User: The target is a bacterial C2H2-type domain-containing protein, possibly just one domain of it, and the binder is a nanobody.

Target sequence: MYKCPVCGYKGLEAPPYESGSPSFEICPSCGTEFGYDDAETDHATLRHVWIEAGAKWWSSSTCPPPGWNPYEQLREAKLPSN

Starting nanobody: QVQLVESGGGLVQTGGSLRLSCAASGRTSIIKTMGWFRQAPGKEREFVSSINLDDGSTFYANSVKGRFTISRDNAKNTVYLQMNSLKAEDTAVYYCAANKFNYSPGMGYVLRDYWGQGTQVTVSS

Predicted complex (target, then binder):
Amino acid sequence: MYKCPVCGYKGLEAPPYESGSPSFEICPSCGTEFGYDDAETDHATLRHVWIEAGAKWWSSSTCPPPGWNPYEQLREAKLPSN
Amino acid sequence: QVQLVESGGGLVQTGGSLRLSCAASGRTSIIKTMGWFRQAPGKEREFVSSINLDDGSTFYANSVKGRFTISRDNAKNTVYLQMNSLKAEDTAVYYCAANKFNYSPGMGYVLRDYWGQGTQVTVSS
Repeated sequence: MYKCPVCGYKGLEAPPYESGSPSFEICPSCGTEFGYDDAETDHATLRHVWIEAGAKWWSSSTCPPPGWNPYEQLREAKLPSN
Repeated sequence: QVQLVESGGGLVQTGGSLRLSCAASGRTSIIKTMGWFRQAPGKEREFVSSINLDDGSTFYANSVKGRFTISRDNAKNTVYLQMNSLKAEDTAVYYCAANKFNYSPGMGYVLRDYWGQGTQVTVSS
């Protein structure tokens, strides 16, 4: 399992980038598709937009882990919460 | 990839009504928000209305509140804009837009959006 560099979610199936190649995986927490959404926008900007939208669990087809808290996720990943 | 196709534009008299449609195709399962923007000649593109596809909540620009209604048909991946009590200032090219994020209207339309080609609405007296 790998960590999302945008939101700190730890359950990614692949590294976002491996040898410069994007995974094209969509983080279920913040909705970032690596190689698509971050091709024109940096991870800090994507994080800011996600937080401003309420830091909600993005995926419609999966549930957040029990006790999931996006601000605790950011803090544990040492990422800014603005 | 997401493609958006608008239809339903045309010429209508002041006080009249039109219904615009926007059909989404491609990777539609990633879309969280759909909506409408418009651009009149010599003006900047402006927000008209949006709908959150998860919970159905709707947003409207102040200039259209009470006259325009956005709605959706989830089975067809289509949103509609019912435009009533049309005025000359509603004349514009109307663009369908979609996004994979749920935003409040004041933040939400600067990131990677999907856009249609536009449909002309002309309101004459």

What site does the nanobody face?

Model: Nothing here has been assayed; all structures and effects on binding are computed predictions. The target site combines acidic Glu33, Asp37 and Glu40 with aromatic Tyr36 and Trp58 and a neighbouring helix. The nanobody meets it through its CDR1 and CDR3 loops. Numbering is sequential along each chain, and residues are the binder's unless marked as the target's.

User: What would Met107Phe/Asp113Pro do to target engagement?

Model: Probably make it much stronger, so both mutations are kept. Position 107 leaves target Glu52 and Ala53, while Pro113 gains a backbone hydrogen bond to target Tyr36. Proline may stiffen CDR3 and removes a negative charge near an acidic surface, but this trial cannot separate the two mutations.

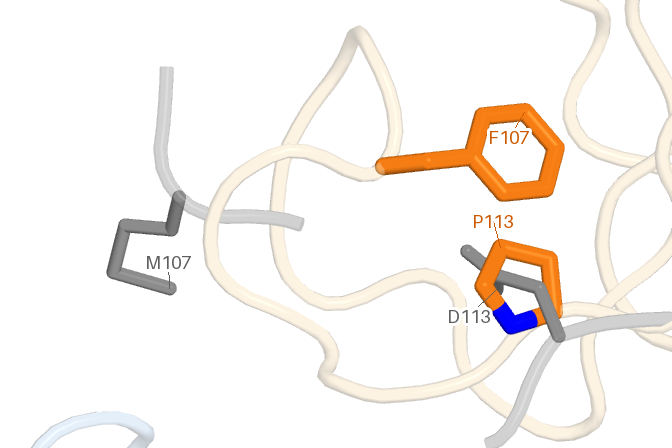
Met107Phe/Asp113Pro is shown with the old binder laid onto the new pose, old side chains gray and new ones orange, with no target residue (otherwise blue) close enough to draw. Here and below, any dashes link polar atoms that lie close in one sampled model; the discussion ignores those that don't recur across predictions.

User: Would Phe101Lys/Arg112Ile help or hurt?

Model: It is predicted to hurt badly and is dropped. Phe101 rests against target Gly31 and Trp58, and Arg112 hydrogen-bonds to the backbone of target Tyr36. The variant cannot be placed reliably, so its contacts are unknown.

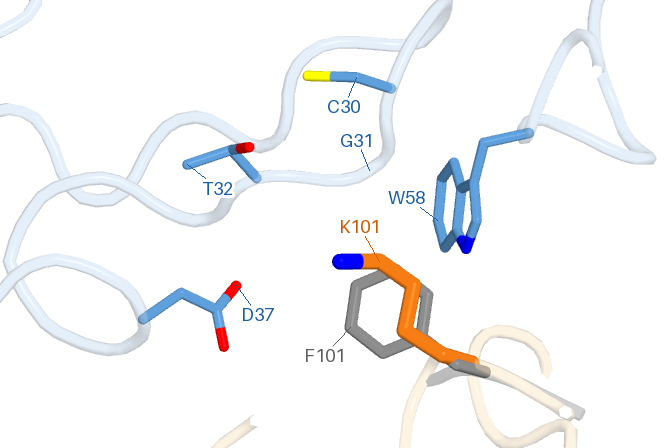
Phe101Lys is shown with target Gly31, Asp37 and Trp58.

User: Would Tyr103Met be a stronger or weaker candidate?

Model: Weaker, the prediction suggests, so tyrosine stays. Its ring lies against target Ala53, whereas methionine finds no lasting contact, perhaps because a flexible chain settles there less readily.

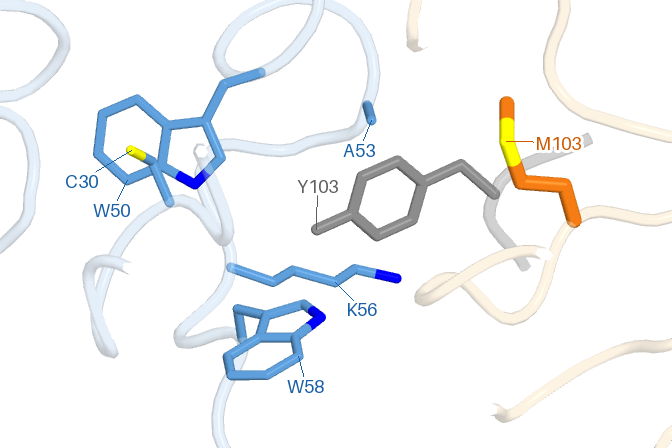
Tyr103Met is shown with target Trp50, Ala53 and Trp58.

User: How does Lys32Arg/Leu111Gly fare against the best design so far?

Model: It is predicted to fare better and is carried forward. In CDR1, Arg32 keeps lysine's hydrogen bond to the backbone of target Trp58, and trades packing there for a bond to target Ser60. Gly111 gives up most of leucine's contact with target Leu46, while neighbouring Arg112 gains a backbone bond to target Asp37. Less bulk may let CDR3 settle closer.

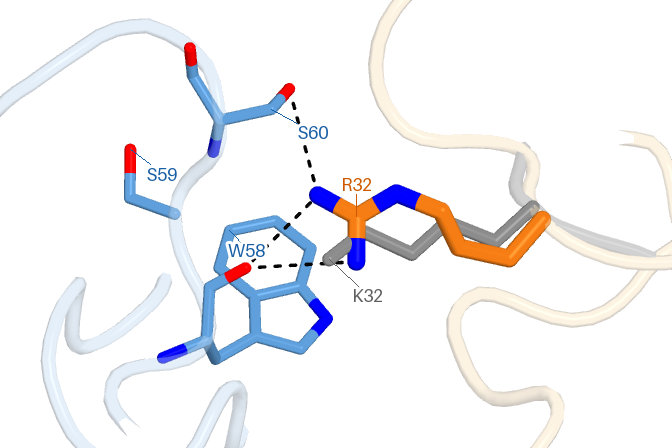
Lys32Arg is shown with target Trp58, Ser59 and Ser60.

User: Predict the consequence of Phe101His.

Model: Probably stronger engagement, so histidine is kept. It loses phenylalanine's contact with target Trp58, but still covers target Gly31 and now hydrogen-bonds to its backbone. A ring with polar nitrogens seems to suit this spot.

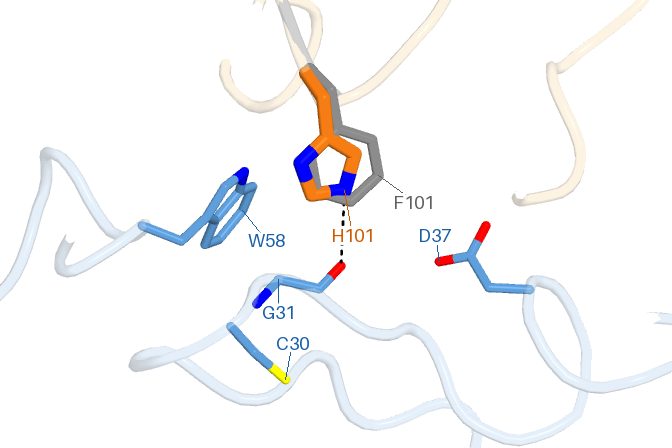
Phe101His is shown with target Gly31, Asp37 and Trp58.

User: Does Tyr109Met/Tyr114Val help or hurt?

Model: It hurts greatly in the prediction, and both tyrosines stay. Met109 loses light contacts with target Asp37, Leu46 and Val49. Val114 loses the hydrogen bond to target Glu33 and only grazes target Tyr36, plausibly because it lacks tyrosine's reach and hydroxyl.

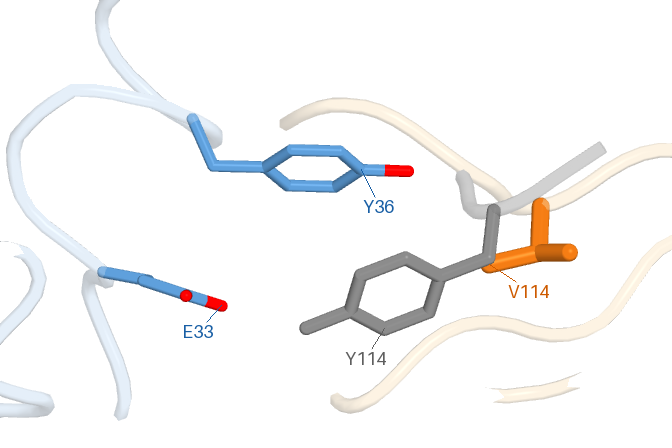
Tyr114Val is shown with target Glu33 and Tyr36.

User: Is Asn99Gly a stronger or weaker candidate?

Model: Neither; it is predicted to be about equivalent, and asparagine stays. Neither residue makes a lasting target contact from this CDR3 position.

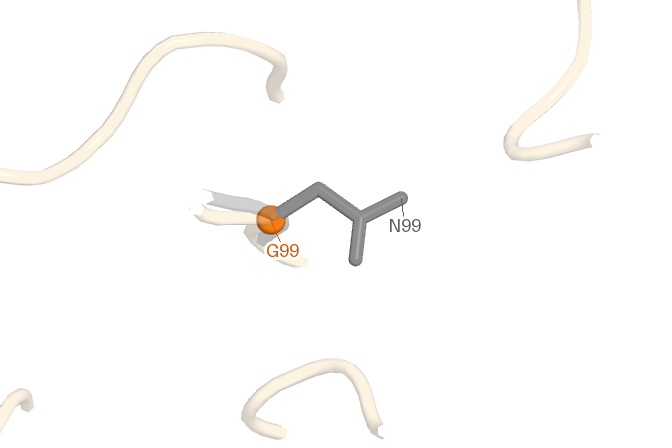
Asn99Gly is shown with no target residue close enough to draw.

User: How does Arg112Leu/Tyr114Gly fare?

Model: Far worse, as modelled, so it is set aside. Both positions let go of target Tyr36, their hydrogen bonds to target Asp37 and Glu33 disappear, and the nanobody shifts. This end of CDR3 may help fix its orientation.

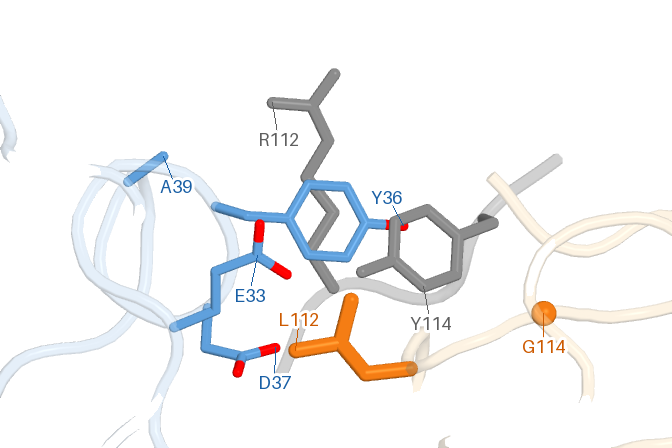
Arg112Leu/Tyr114Gly is shown with target Glu33, Tyr36 and Asp37.

User: What would His101Leu/Tyr103Thr do to engagement?

Model: Probably weaken it greatly, so neither is kept. Leucine's side chain cannot make histidine's hydrogen bond to target Gly31, and threonine lacks the ring that meets target Ala53. With no dependable arrangement of the complex, that explanation remains tentative.

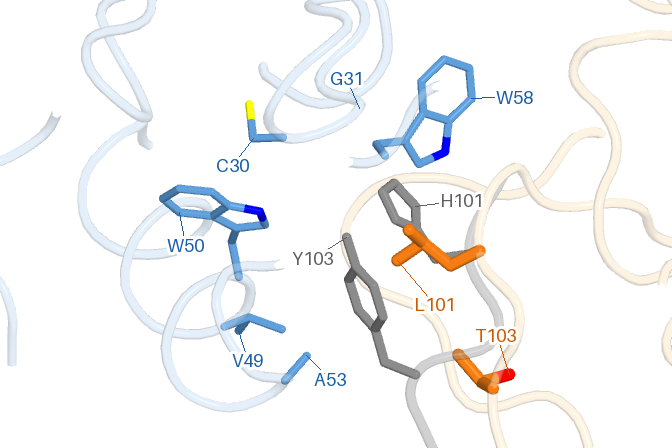
His101Leu/Tyr103Thr is shown with target Gly31, Ala53 and Trp58.

User: Would Lys100Thr/Arg112Trp help or hurt?

Model: It is expected to hurt severely and is dropped. Lys100 forms salt bridges with target Glu33 and Asp37, while Arg112 lies against target Tyr36. The variant's placement is uncertain, but removing two positive charges probably suits this acidic site poorly.

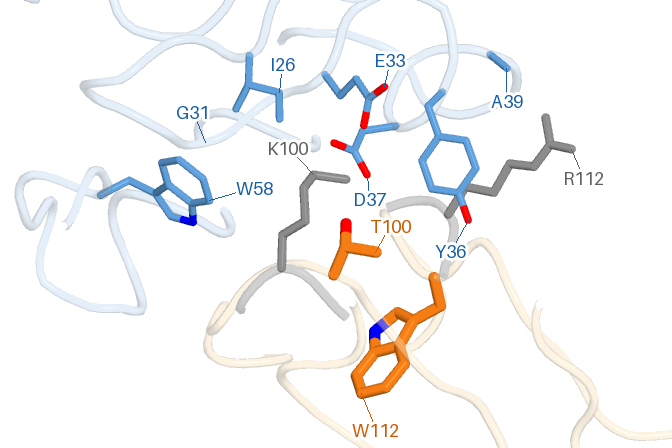
Lys100Thr/Arg112Trp is shown with target Glu33, Tyr36, Asp37 and Trp58.

User: Would Gly111His/Pro113Ile be stronger or weaker?

Model: Much weaker, by prediction, so glycine and proline stay. His111 presses against target Asp37 and Leu46, which glycine only brushes, but Ile113 loses the backbone bond to target Tyr36. Glycine and proline may support a loop shape that matters more than added packing.

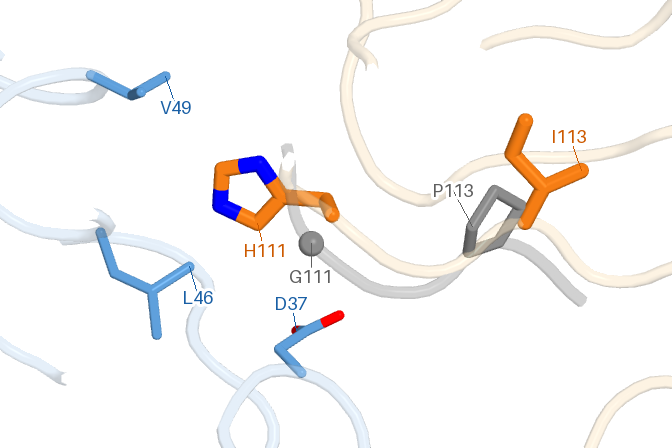
Gly111His/Pro113Ile is shown with target Asp37, Leu46 and Val49.

User: How does Lys100Val/Tyr109His compare with the best design so far?

Model: It is predicted to fare far worse and is discarded. No trustworthy placement emerges. Valine cannot form lysine's salt bridges to target Glu33 and Asp37, a likely cost, though histidine at the lightly contacting position 109 may also contribute.

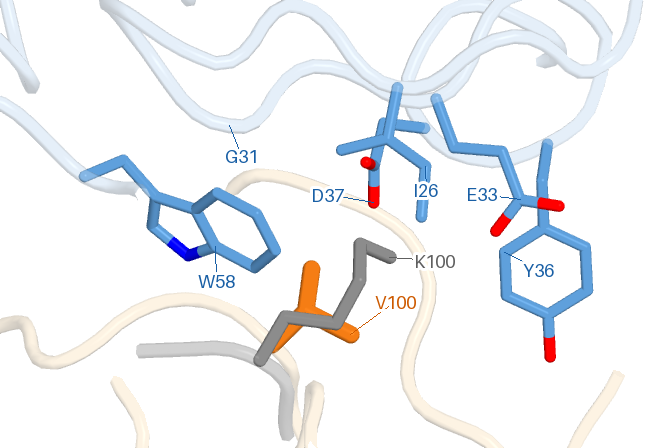
Lys100Val is shown with target Glu33, Asp37 and Trp58.

User: Predict the consequence of Arg32Ile/Lys100Asn.

Model: Probably much weaker engagement, so neither is adopted. Ile32 still touches target Trp58 but loses the bond to its backbone. Asn100 hydrogen-bonds to target Gly31 and Asp37, yet the salt bridges vanish and the nanobody moves. Neutral hydrogen bonds may be a poor substitute for charge pairing here.

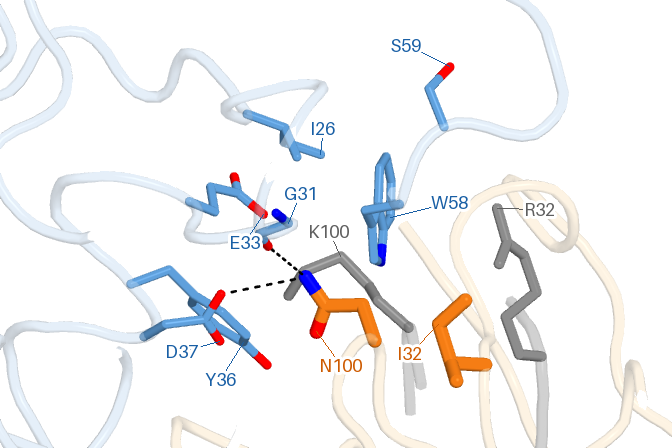
Arg32Ile/Lys100Asn is shown with target Gly31, Glu33, Asp37 and Trp58.

User: Does Arg32Tyr/Tyr103Glu help or hurt?

Model: It hurts, as computed, and is dropped. Position 32 loses its hold on target Trp58, and position 103 leaves target Ala53. Glutamate's charge may also be unwelcome beside that nonpolar side chain.

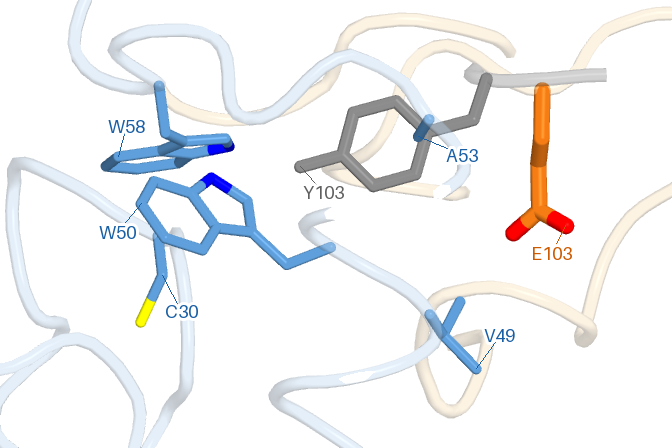
Tyr103Glu is shown with target Val49, Ala53 and Trp58.

User: Is Tyr103Gln a stronger or weaker candidate?

Model: Weaker, the prediction suggests, so tyrosine remains. Glutamine still meets target Ala53, so that contact does not explain the result. Lys100 stops packing against target Trp58, hinting that the ring supports the surrounding loop.

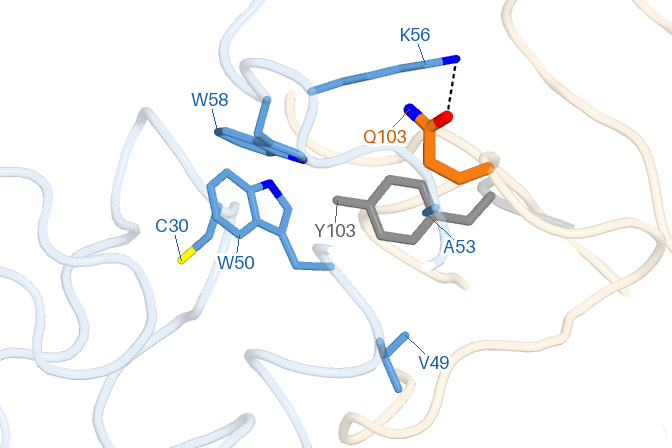
Tyr103Gln is shown with target Val49, Ala53 and Trp58.

User: How does Tyr109Phe fare?

Model: Far better in the prediction, making it the best design so far. Tyrosine only skims target Asp37, Leu46 and Val49, and phenylalanine has no persistent contact, so direct contacts do not explain the gain. Elsewhere, His101 switches its hydrogen bond from target Gly31 to target Asp37, and Asn102 replaces Tyr103 against target Ala53. Losing the hydroxyl may let CDR3 reseat.

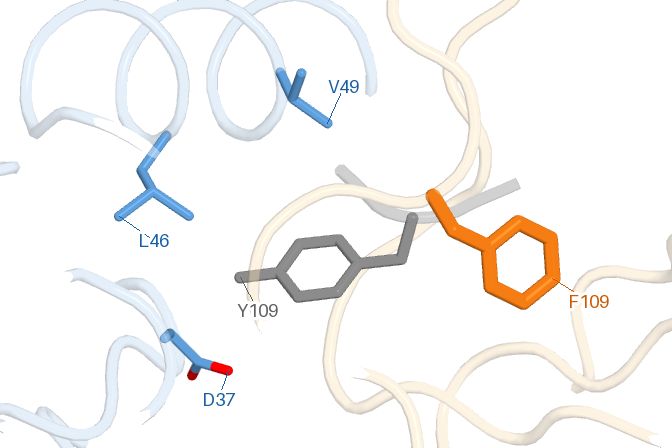
Tyr109Phe is shown with target Asp37, Leu46 and Val49.

User: What would Arg32Lys/Gly111Leu do to engagement?

Model: Probably weaken it greatly, so this reversal is rejected. Lys32 keeps the contacts with target Trp58 and adds a bond to target Ser60. However, Leu111 loses the backbone bond that glycine now makes to target Thr41, and His101 leaves target Asp37. A side chain at 111 may crowd the loop.

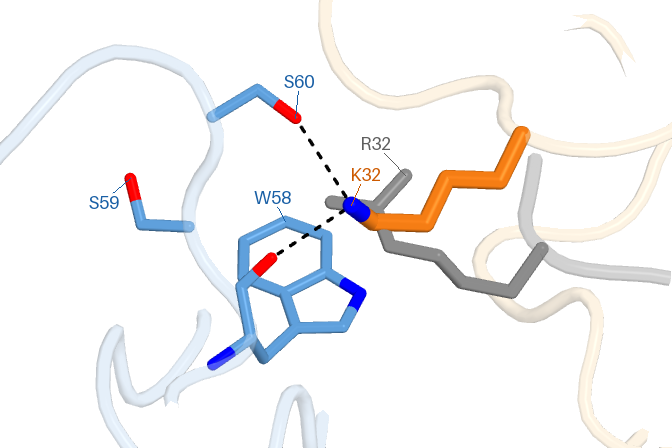
Arg32Lys is shown with target Trp58, Ser59 and Ser60.

User: Would Phe107Leu/Tyr114His help or hurt?

Model: It is predicted to hurt badly and is dropped. Phe107 now spans target Thr45, His48 and Val49, while leucine reaches only the latter two. His114 hydrogen-bonds to and packs against target Tyr36, which Tyr114 now only grazes, but Val110 and Arg112 lose their packing with target Thr41 and Glu40, respectively. Those losses may outweigh the gain.

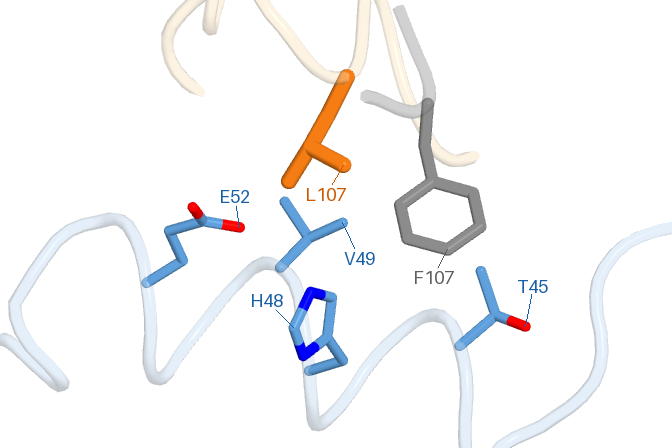
Phe107Leu is shown with target Thr45, His48 and Val49.

User: Would Arg32Thr/Gly111Gln be stronger or weaker?

Model: Much weaker, as modelled, so neither is kept. Thr32 loses target Trp58, probably for lack of reach. Gln111 gains packing with target Leu46 but forfeits the backbone bond to target Thr41, and His101 again leaves target Asp37.

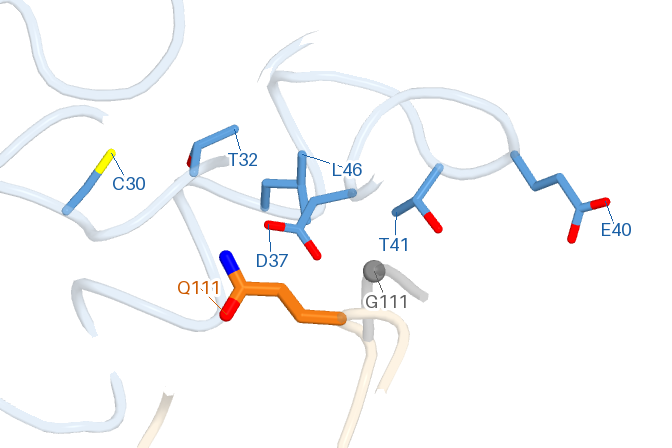
Gly111Gln is shown with target Asp37, Thr41 and Leu46.

User: Which design is best overall?

Model: The one carrying Lys32Arg/Phe101His/Met107Phe/Tyr109Phe/Leu111Gly/Asp113Pro. It is predicted to bind far better than the starting nanobody, with a confidently modelled interface.

Final sequence: QVQLVESGGGLVQTGGSLRLSCAASGRTSIIRTMGWFRQAPGKEREFVSSINLDDGSTFYANSVKGRFTISRDNAKNTVYLQMNSLKAEDTAVYYCAANKHNYSPGFGFVGRPYWGQGTQVTVSS

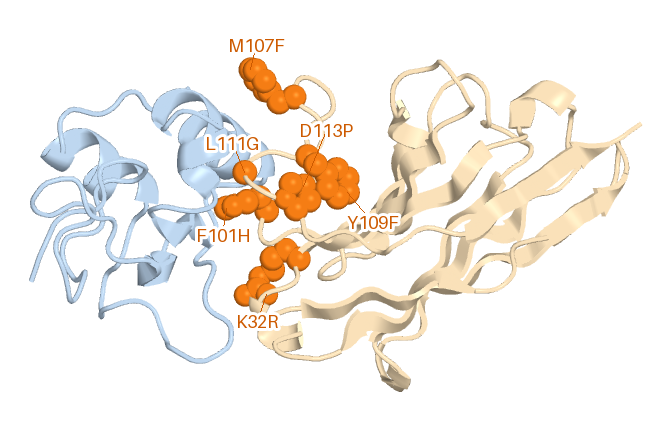
The final complex is shown with the target pale blue, the binder pale orange and side chains that differ from the start as orange spheres.

User: What does this target want from a binder?

Model: The predictions favor a positive charge at 100, where lysine bridges target Glu33 and Asp37, and a polar ring at 101, where histidine meets target Gly31 and Asp37. They also favor a long hydrogen-bond donor at 32, with arginine joining Ile30 against target Trp58. Hydrophobic Phe107 and Val110 cover the helix around target Val49, while Arg112 lies against target Tyr36 and Glu40.

Loop shape seems to matter too, with phenylalanine preferred at 109, glycine at 111 and proline at 113. Among the gains, only Phe101His and Tyr109Phe are isolated; the others come in pairs.

The predictions argue against replacing Tyr103 with methionine or glutamine. On the less direct evidence of paired mutations, they also disfavor a neutral residue at 100, shorter side chains at 32 or 114, bulk at 111 and hydrophobic replacements for Arg112.